# A nanobody on the strands and loops of an actinomycete sialidase

The surface this nanobody covers is a set of strands with flanking loops, near the N-terminus of an exo-alpha-sialidase from Actinomycetes (the sequence may be one domain of the enzyme). It mixes small hydrophobic side chains with aromatic rings and arginines. All structures and binding effects described here come from computation, and none is measured.

Target sequence: MPWPGSGDPYNAVVGLDDGRRVAMHYRRGKGLYEQHSSGQAGGWTEPRLIYGTKTEACQGIHLRAFGGTVAAIADFGQYCSDGEPPMESVAAVAAGNLRSWDLNLRRSFDGWERVSAGEDGTEITFRRGSSTLVWRRSGGFSK

Starting nanobody: QVQLQESGGGLVQPGGSLRLSCAASGTTFDLFLMGWYRQAPGKERELVASIFSGGITNYAESVEGRFTISRDNVKNTLYLQMNSLKPEDTAMYYCRDEWTGSWGQGTQVTVSS

Predicted complex (target, then binder):
Amino acid sequence: MPWPGSGDPYNAVVGLDDGRRVAMHYRRGKGLYEQHSSGQAGGWTEPRLIYGTKTEACQGIHLRAFGGTVAAIADFGQYCSDGEPPMESVAAVAAGNLRSWDLNLRRSFDGWERVSAGEDGTEITFRRGSSTLVWRRSGGFSK
Amino acid sequence: QVQLQESGGGLVQPGGSLRLSCAASGTTFDLFLMGWYRQAPGKERELVASIFSGGITNYAESVEGRFTISRDNVKNTLYLQMNSLKPEDTAMYYCRDEWTGSWGQGTQVTVSS
């Protein structure tokens, strides 16, 4: 994928089956924020910093919904928007009332490429080549 | 802080149209997520439509297909095009910057036969 150019902020929005929406956006110098709505008529929550970083966002935010579970891939690094490799590779998951995000950070890693789930979203798998990372609703990220 | 000023409200017959505007100004101005809300007398304020900085939109079921939210990033102005208006759309309409939580002062829309 070609890089988007300068280190401008990245945004993503995804809808859940129950009508809620989750938005993520990066703020330069601060990090990755999340907001969600309680339904189509409900208002948006206040912004919540879910991952702090002073580096640039890379290829953008990959945000997916699986039932009531939301998963995100986000990468950060110096000059990352100009095609430099990521320094910080983040996988993030929230479920249920969306009040808590589980995070996994890798620093010597070129970023997750794909995310998938079982039918009900109780297990989320992040992949890059032969590397995998699993999140489970019952216990969060493995380890 | 961002300051928001709505305009374009008024009296209209059922089936008519109005276009609301929300002019945004301020020294720390960054519109990632904006919304239009409405409040009818005796009711809670409710979200009508949202627009994300990338252009993705979201609508309350009661207005989907009739209302269109849009933005002009050159003018820093948020719009709500309201078509096929119904008496139930009568309310004070407010814009909101969802990042800062700032509200405009509102513009009245009245739909009466």

Numbering runs sequentially along each chain and follows no antibody scheme. Each candidate is built on, and compared with, the best design so far, called the current lead. Edited residues always belong to the binder.

## The His25 patch and its surroundings

The first candidate combines Gly54Asn in CDR2 with Trp99Phe in CDR3. Gly54 has no steady contact, while Trp99 lies against the target's His25, Arg27, Tyr33 and Pro47. Placed in the starting design, the pair favorably shifts predicted binding and is carried forward. Phe99 keeps the same partners with a smaller ring, and Asn54 reaches the target's Trp3. Binder Ser50 loses some packing against the target's Trp44. Neither edit can be credited alone.

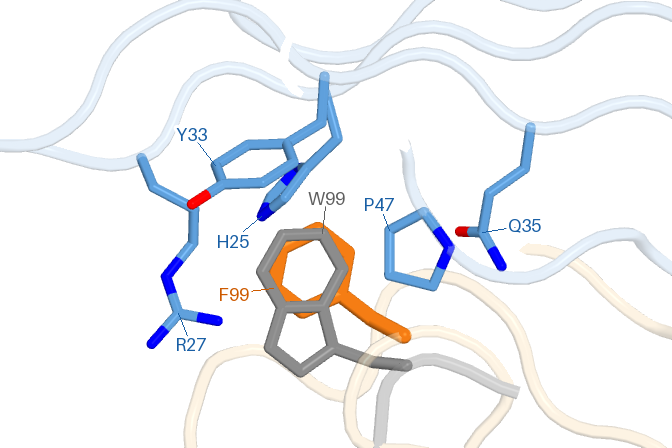
Trp99Phe beside His25, Arg27, Tyr33, Gln35 and Pro47, with the old side chain gray, the new one orange and target residues blue. In every panel, a dashed line is a polar contact in that particular model; some don't hold up in repeat predictions, and the text doesn't count them.

Phe32Tyr adds a hydroxyl to a CDR1 ring that touches the target's Asn11, Ala23 and His25. The model indicates that this variant probably binds better, and it becomes the current lead. Tyr32 gives up Ala23 but hydrogen bonds to the target's Gln35, a likely source of the gain. Binder Asn73 also meets the target's Pro4.

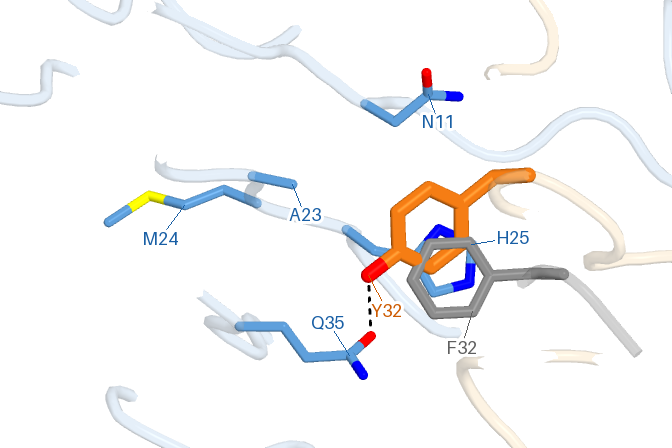
Phe32Tyr among target residues Asn11, Ala23, Met24, His25 and Gln35.

## CDR2 and CDR3 around Trp44 and Val13

Ser50Glu and Glu98Ile come together. Ser50 in CDR2 hydrogen bonds to the target's Trp44; Glu98 in CDR3 rests on that tryptophan and has a backbone hydrogen bond with the target's Gln35. Predicted binding trails that of the current lead by a wide margin. Glu50 keeps its hydrogen bond and adds a salt bridge to the target's Arg21, but Ile98 retains only the Trp44 packing, the pose shifts, and the Asn73 contact disappears. The lost Gln35 bond or the length of Glu50 could be responsible.

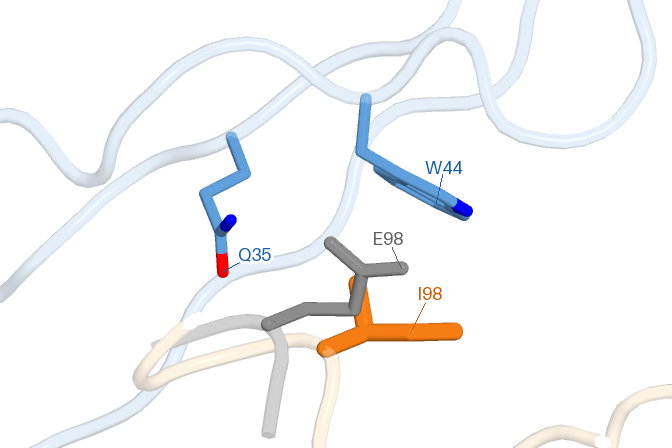
Glu98Ile beside the target's Gln35 and Trp44.

Asn54Trp and Gly55Ile enlarge neighboring CDR2 residues. Asn54 now only grazes the target's Pro2 and Val13, and Gly55 grazes Pro2. With both applied, contact with the target is expected to weaken sharply. The model cannot place the binder reliably. The added bulk may crowd the target's N-terminus, or the loop may need glycine's backbone freedom.

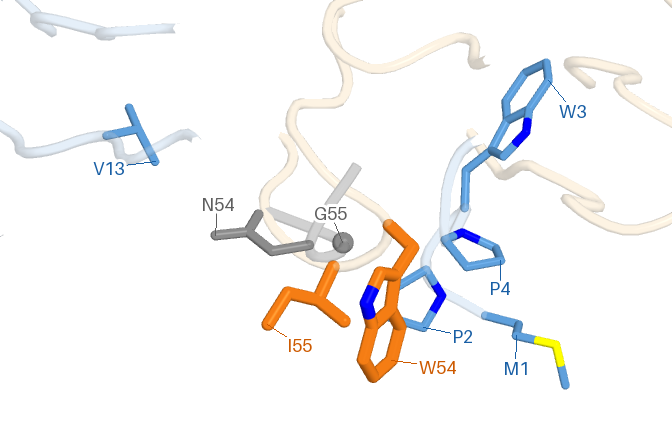
Asn54Trp and Gly55Ile laid onto the earlier design's pose, near target residues Met1, Pro2, Trp3, Pro4 and Val13.

Ile56Thr and Phe99Ser put small polar side chains in place of Ile56, which covers the target's Val13, and Phe99, which covers the His25, Arg27, Tyr33 and Pro47 patch. After these edits, the binder shows a large predicted loss in affinity. No dependable complex emerges. Both edits remove hydrophobic surface, and their shares cannot be separated.

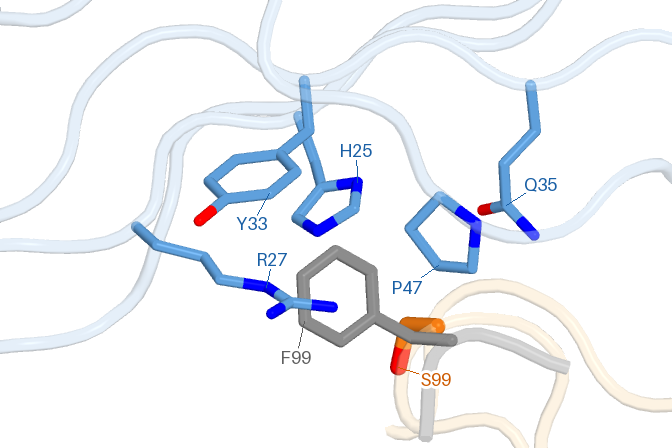
Phe99Ser facing the target's His25, Arg27, Tyr33, Gln35 and Pro47.

Phe52Glu replaces the CDR2 ring that sits against the target's Val13, Ala23 and Trp44. It renders the binder far less potent at binding in the prediction, with no well-defined placement. These nonpolar partners offer a carboxylate little compensation for losing its water, which likely compounds the loss of the ring.

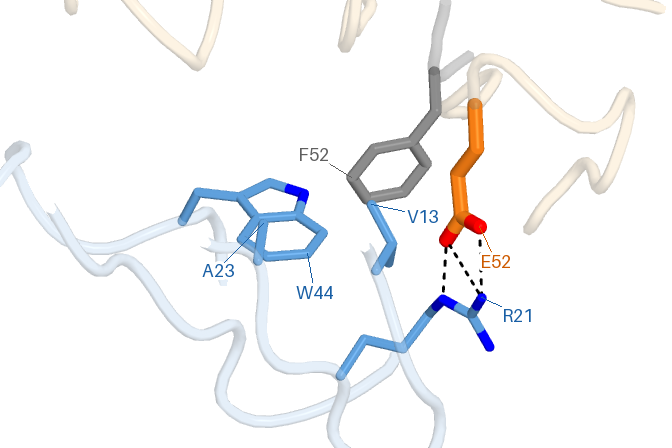
Phe52Glu among target residues Val13, Arg21, Ala23 and Trp44.

## The rim: Arg27, Pro47 and Arg21

Asp30Arg reverses the charge of a CDR1 residue that forms a salt bridge with the target's Arg27. In the current lead, it shifts predicted binding very unfavorably. The docking becomes uncertain, plausibly because an attraction turns into repulsion between arginines.

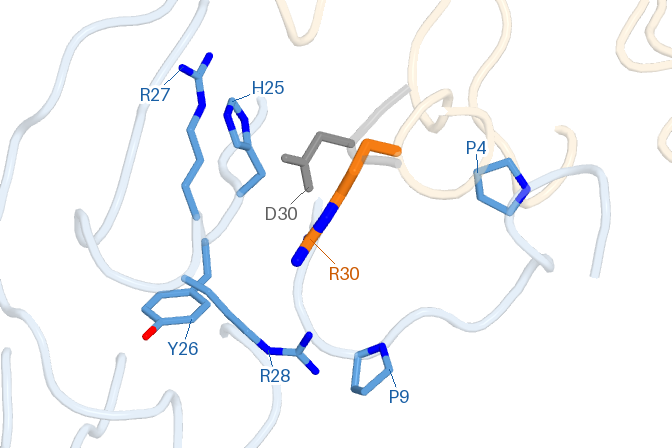
Asp30Arg near the target's Pro4, Pro9, His25, Tyr26, Arg27 and Arg28.

Gly101Gln adds a side chain at a CDR3 position with no steady target contact. The variant probably binds better, according to the model, and is carried forward. Gln101 lies against the target's Glu46 and Pro47, while Asn73 loses Pro4. A long, neutral, polar side chain seems suited to this edge, where it can add packing and remain partly in water.

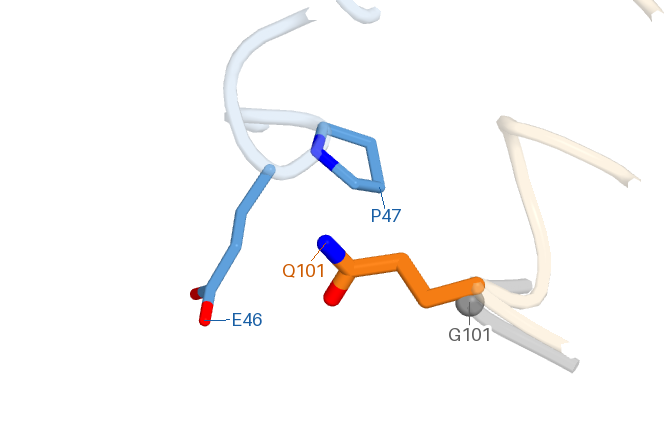
Gly101Gln beside the target's Glu46 and Pro47.

Ser50Asp puts a short acid at the position that hydrogen bonds to the target's Trp44. Computed binding surpasses that of the current lead, and the edit is kept. Asp50 preserves the hydrogen bond and adds a salt bridge to the target's Arg21, although binder Leu47 loses the target's Gly43. The charge pairing likely explains the gain. Glu50 makes the same bonds, so that earlier candidate presumably suffers from Glu98Ile or from glutamate's extra length.

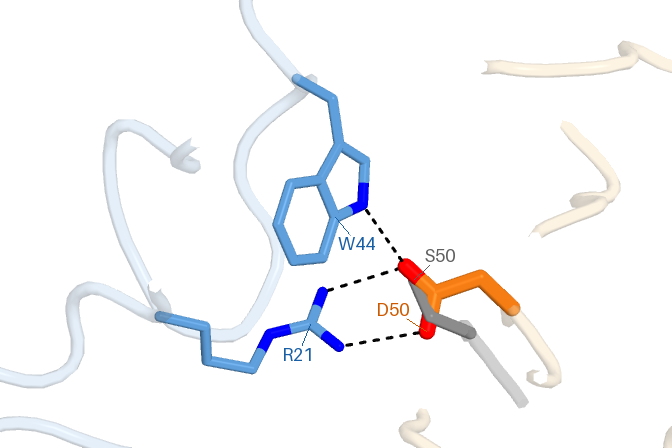
Ser50Asp with the target's Arg21 and Trp44.

Asn58Gln is paired with Phe99Leu. Asn58 in CDR2 leans on the target's Arg21 and hydrogen bonds to the backbone of its Gln40, while Phe99 occupies its usual patch. With this pair, modelled contact with the target should weaken greatly. No credible binding geometry results. The longer amide may overshoot Gln40, or leucine may be a poor substitute for a flat ring.

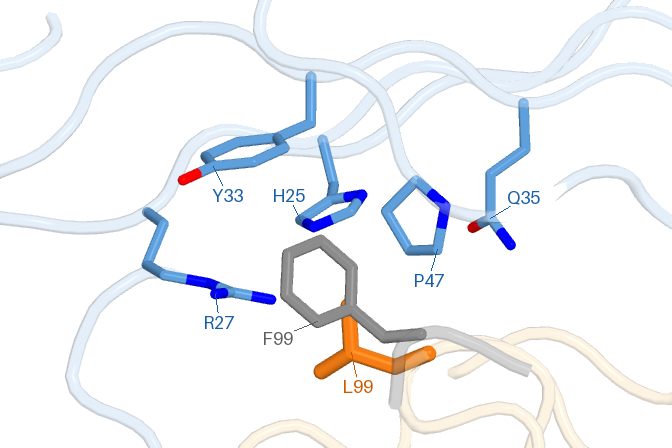
Phe99Leu facing target residues His25, Arg27, Tyr33, Gln35 and Pro47.

## The binder's loops from Asn11 to Arg27

Tyr32Ile and Phe52His alter separate aromatic contacts. Tyr32 touches the target's Asn11 and His25 and bonds to its Gln35; Phe52 covers Val13, Ala23 and Trp44. After both edits, predicted affinity falls steeply relative to the current lead. The binder's position is unresolved. Isoleucine has no side-chain group to bond with Gln35, and histidine is more polar than phenylalanine, so either may contribute.

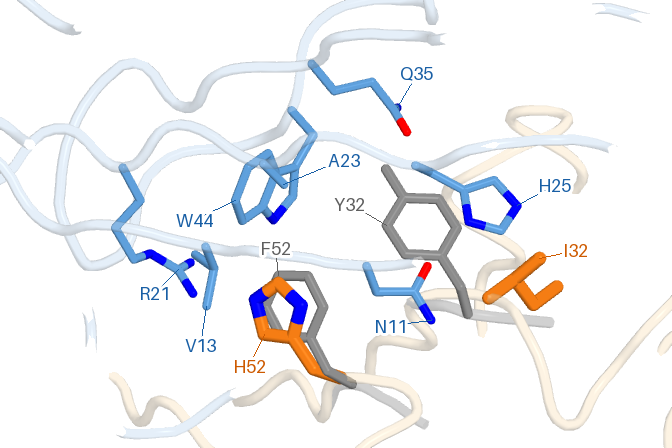
Phe52His and Tyr32Ile laid onto the earlier design's pose, with target residues Asn11, Val13, Arg21, Ala23, His25, Gln35 and Trp44.

Asp30Gly removes a side chain that, in the current lead, rests on the target's His25 and no longer shows the Arg27 salt bridge. The edit renders the binder less potent at binding in the model. Gly30 merely brushes the target's Gly5. Lost packing, lost negative charge near Arg27 or a looser loop could explain the decline, which is milder than with arginine.

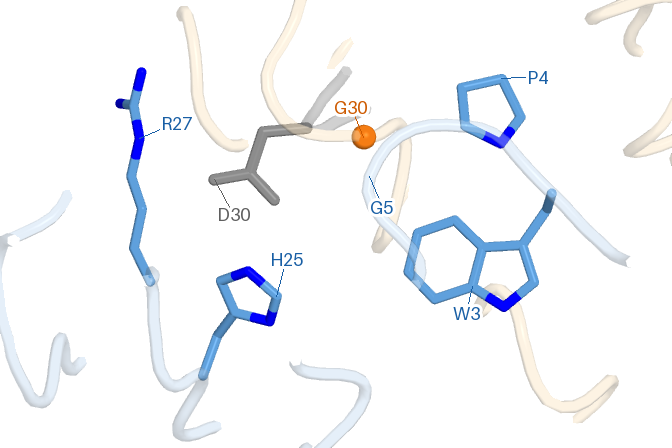
Asp30Gly near the target's Trp3, Pro4, Gly5, His25 and Arg27.

Phe29Tyr modifies a CDR1 ring that has no steady target contact. Placed in the current lead, it leaves predicted binding about where it was and is not kept. Tyr29 only skims the target's Arg27, apparently too lightly to matter.

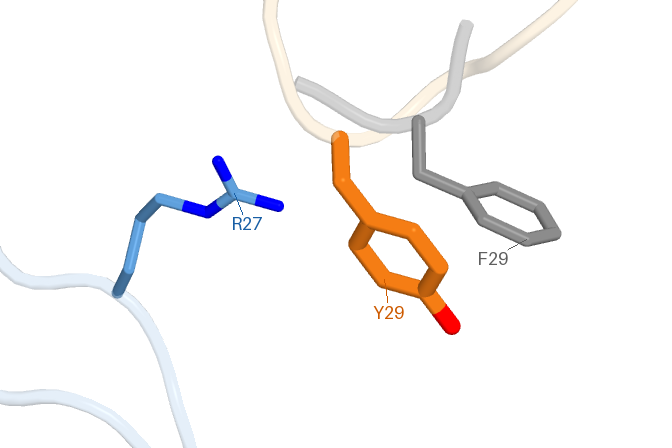
Phe29Tyr and the target's Arg27.

Tyr32Trp enlarges the ring that touches the target's Asn11 and His25 and bonds to its Gln35. The variant is predicted to bind about equally, so Tyr32 stays. Trp32 keeps all these interactions and also reaches the target's Ala23 and Met24. The extra packing brings no clear benefit, suggesting that an aromatic ring with a hydrogen-bond donor already meets the site's needs.

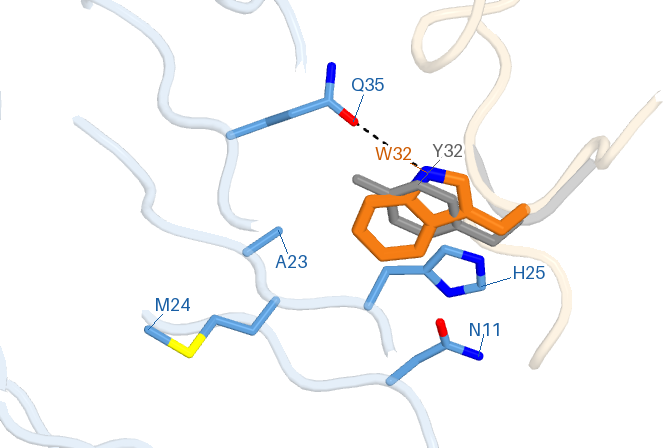
Tyr32Trp among target residues Asn11, Ala23, Met24, His25 and Gln35.

Ile56Val shortens a side chain that now touches both Trp3 and Val13 of the target. Computed binding resembles that of the current lead, which keeps Ile56. Val56 holds Val13 and lets go of Trp3, implying that the Trp3 contact contributes little.

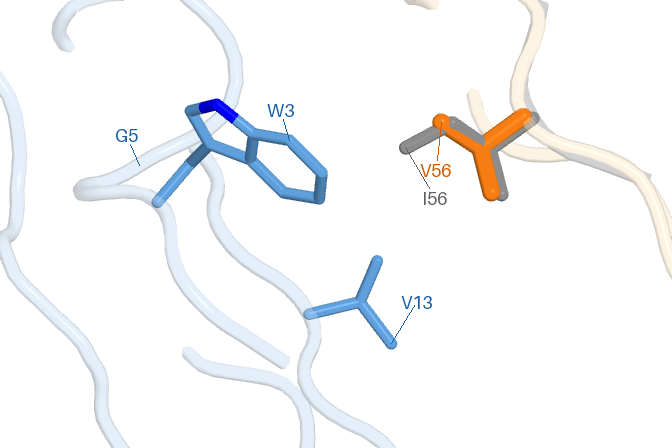
Ile56Val near the target's Trp3, Gly5 and Val13.

Tyr32Arg puts a flexible cation in place of the ring beside the target's Asn11, His25 and Gln35. With it, contact with the target is expected to weaken severely. The model finds no convincing arrangement. Arginine can donate hydrogen bonds, but it probably cannot reproduce the ring's packing, and it brings positive charge toward His25 and Arg27.

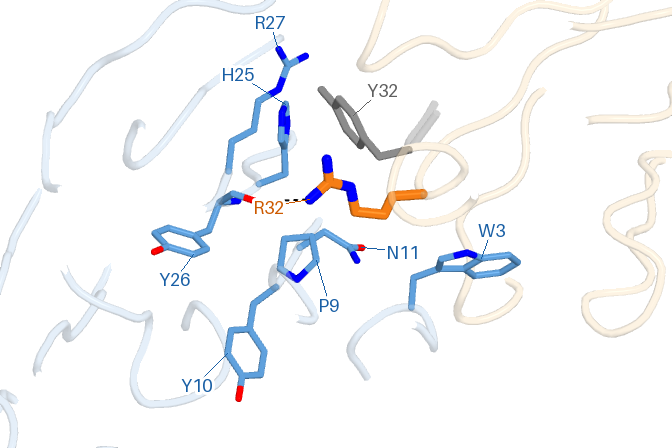
Tyr32Arg with target residues Trp3, Pro9, Tyr10, Asn11, His25, Tyr26 and Arg27.

Tyr32Phe and Asn58Asp change the residues that hydrogen bond to the target's Gln35 and Gln40 backbone, respectively. After these edits, the binder shows a large loss in computed affinity. Phe32 still touches Asn11 and His25, and Asp58 gains a salt bridge with Arg21, but both hydrogen bonds vanish. The pose shifts, and binder Phe99 loses His25. The earlier Phe32Tyr result suggests the missing hydroxyl explains part of this; Asp58 may also compete with Asp50 for Arg21.

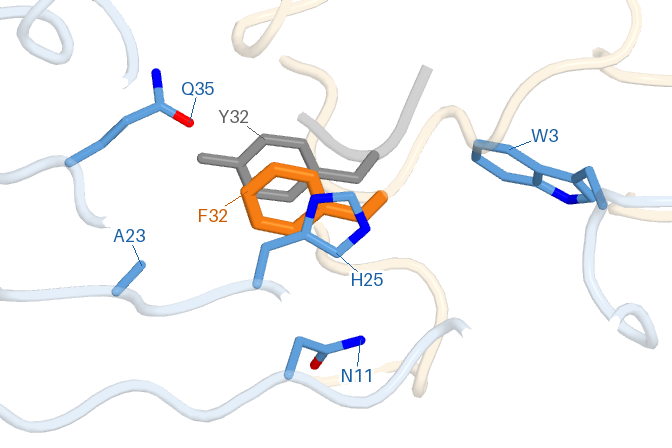
Tyr32Phe among the target's Trp3, Asn11, Ala23, His25 and Gln35.

Phe99Tyr adds a hydroxyl to the ring covering the target's His25, Arg27, Tyr33 and Pro47. It renders the binder less potent at binding, by prediction, and is set aside. Tyr99 gains a hydrogen bond to Arg27 but loses Tyr33. Accommodating the hydroxyl may pull the ring away from more useful packing.

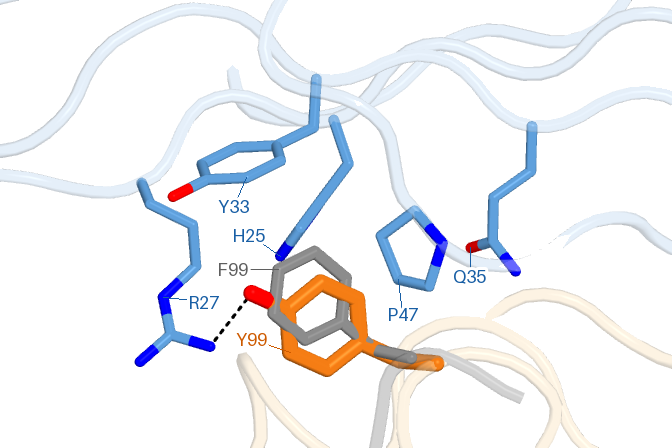
Phe99Tyr beside target residues His25, Arg27, Tyr33, Gln35 and Pro47.

## What this surface asks of a binder

The best design overall carries Phe32Tyr, Ser50Asp, Gly54Asn, Trp99Phe and Gly101Gln. It is predicted to bind far better than the starting nanobody, and its interface is modelled with confidence.

Its sequence is: QVQLQESGGGLVQPGGSLRLSCAASGTTFDLYLMGWYRQAPGKERELVADIFSNGITNYAESVEGRFTISRDNVKNTLYLQMNSLKPEDTAMYYCRDEFTQSWGQGTQVTVSS

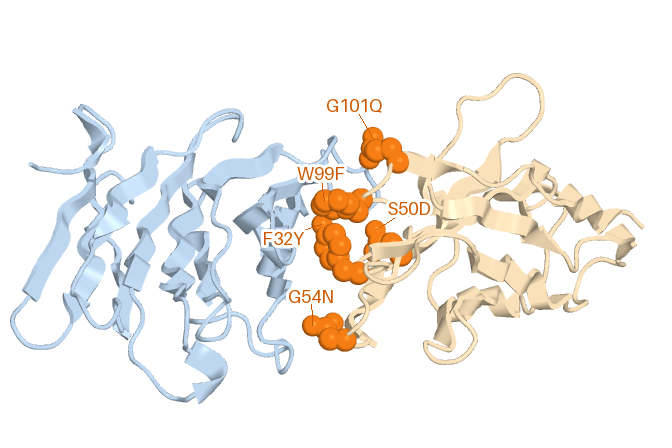
The whole final complex, with the target pale blue, the binder pale orange and side chains that differ from the start as orange spheres.

The predictions favor an interface built on aromatic rings at binder positions 32, 52 and 99. Position 32 does best with tyrosine or tryptophan, which can cover the target's Asn11 and His25 while bonding to Gln35. Phenylalanine suits position 52, against Val13, Ala23 and Trp44, and position 99, where it spans His25, Arg27, Tyr33 and Pro47 and outperforms tyrosine.

Around these rings, the predictions favor Asp50 between the target's Arg21 and Trp44, Asp30 near His25 and Arg27, Gln101 toward Glu46, and isoleucine or valine at 56 over Val13. Asn58 and Glu98 are worth retaining for their hydrogen bonds, although they are changed only in paired edits.

The computed results argue against arginine at 30 or 32, glycine at 30 and an acid at 52. With less certainty, they also discourage bulk at 54 and 55 together and non-aromatic residues at 99. A new salt bridge or hydrogen bond is favored here when the existing interactions largely survive, and is not enough when it comes with a shifted pose or a ring that loses its partners.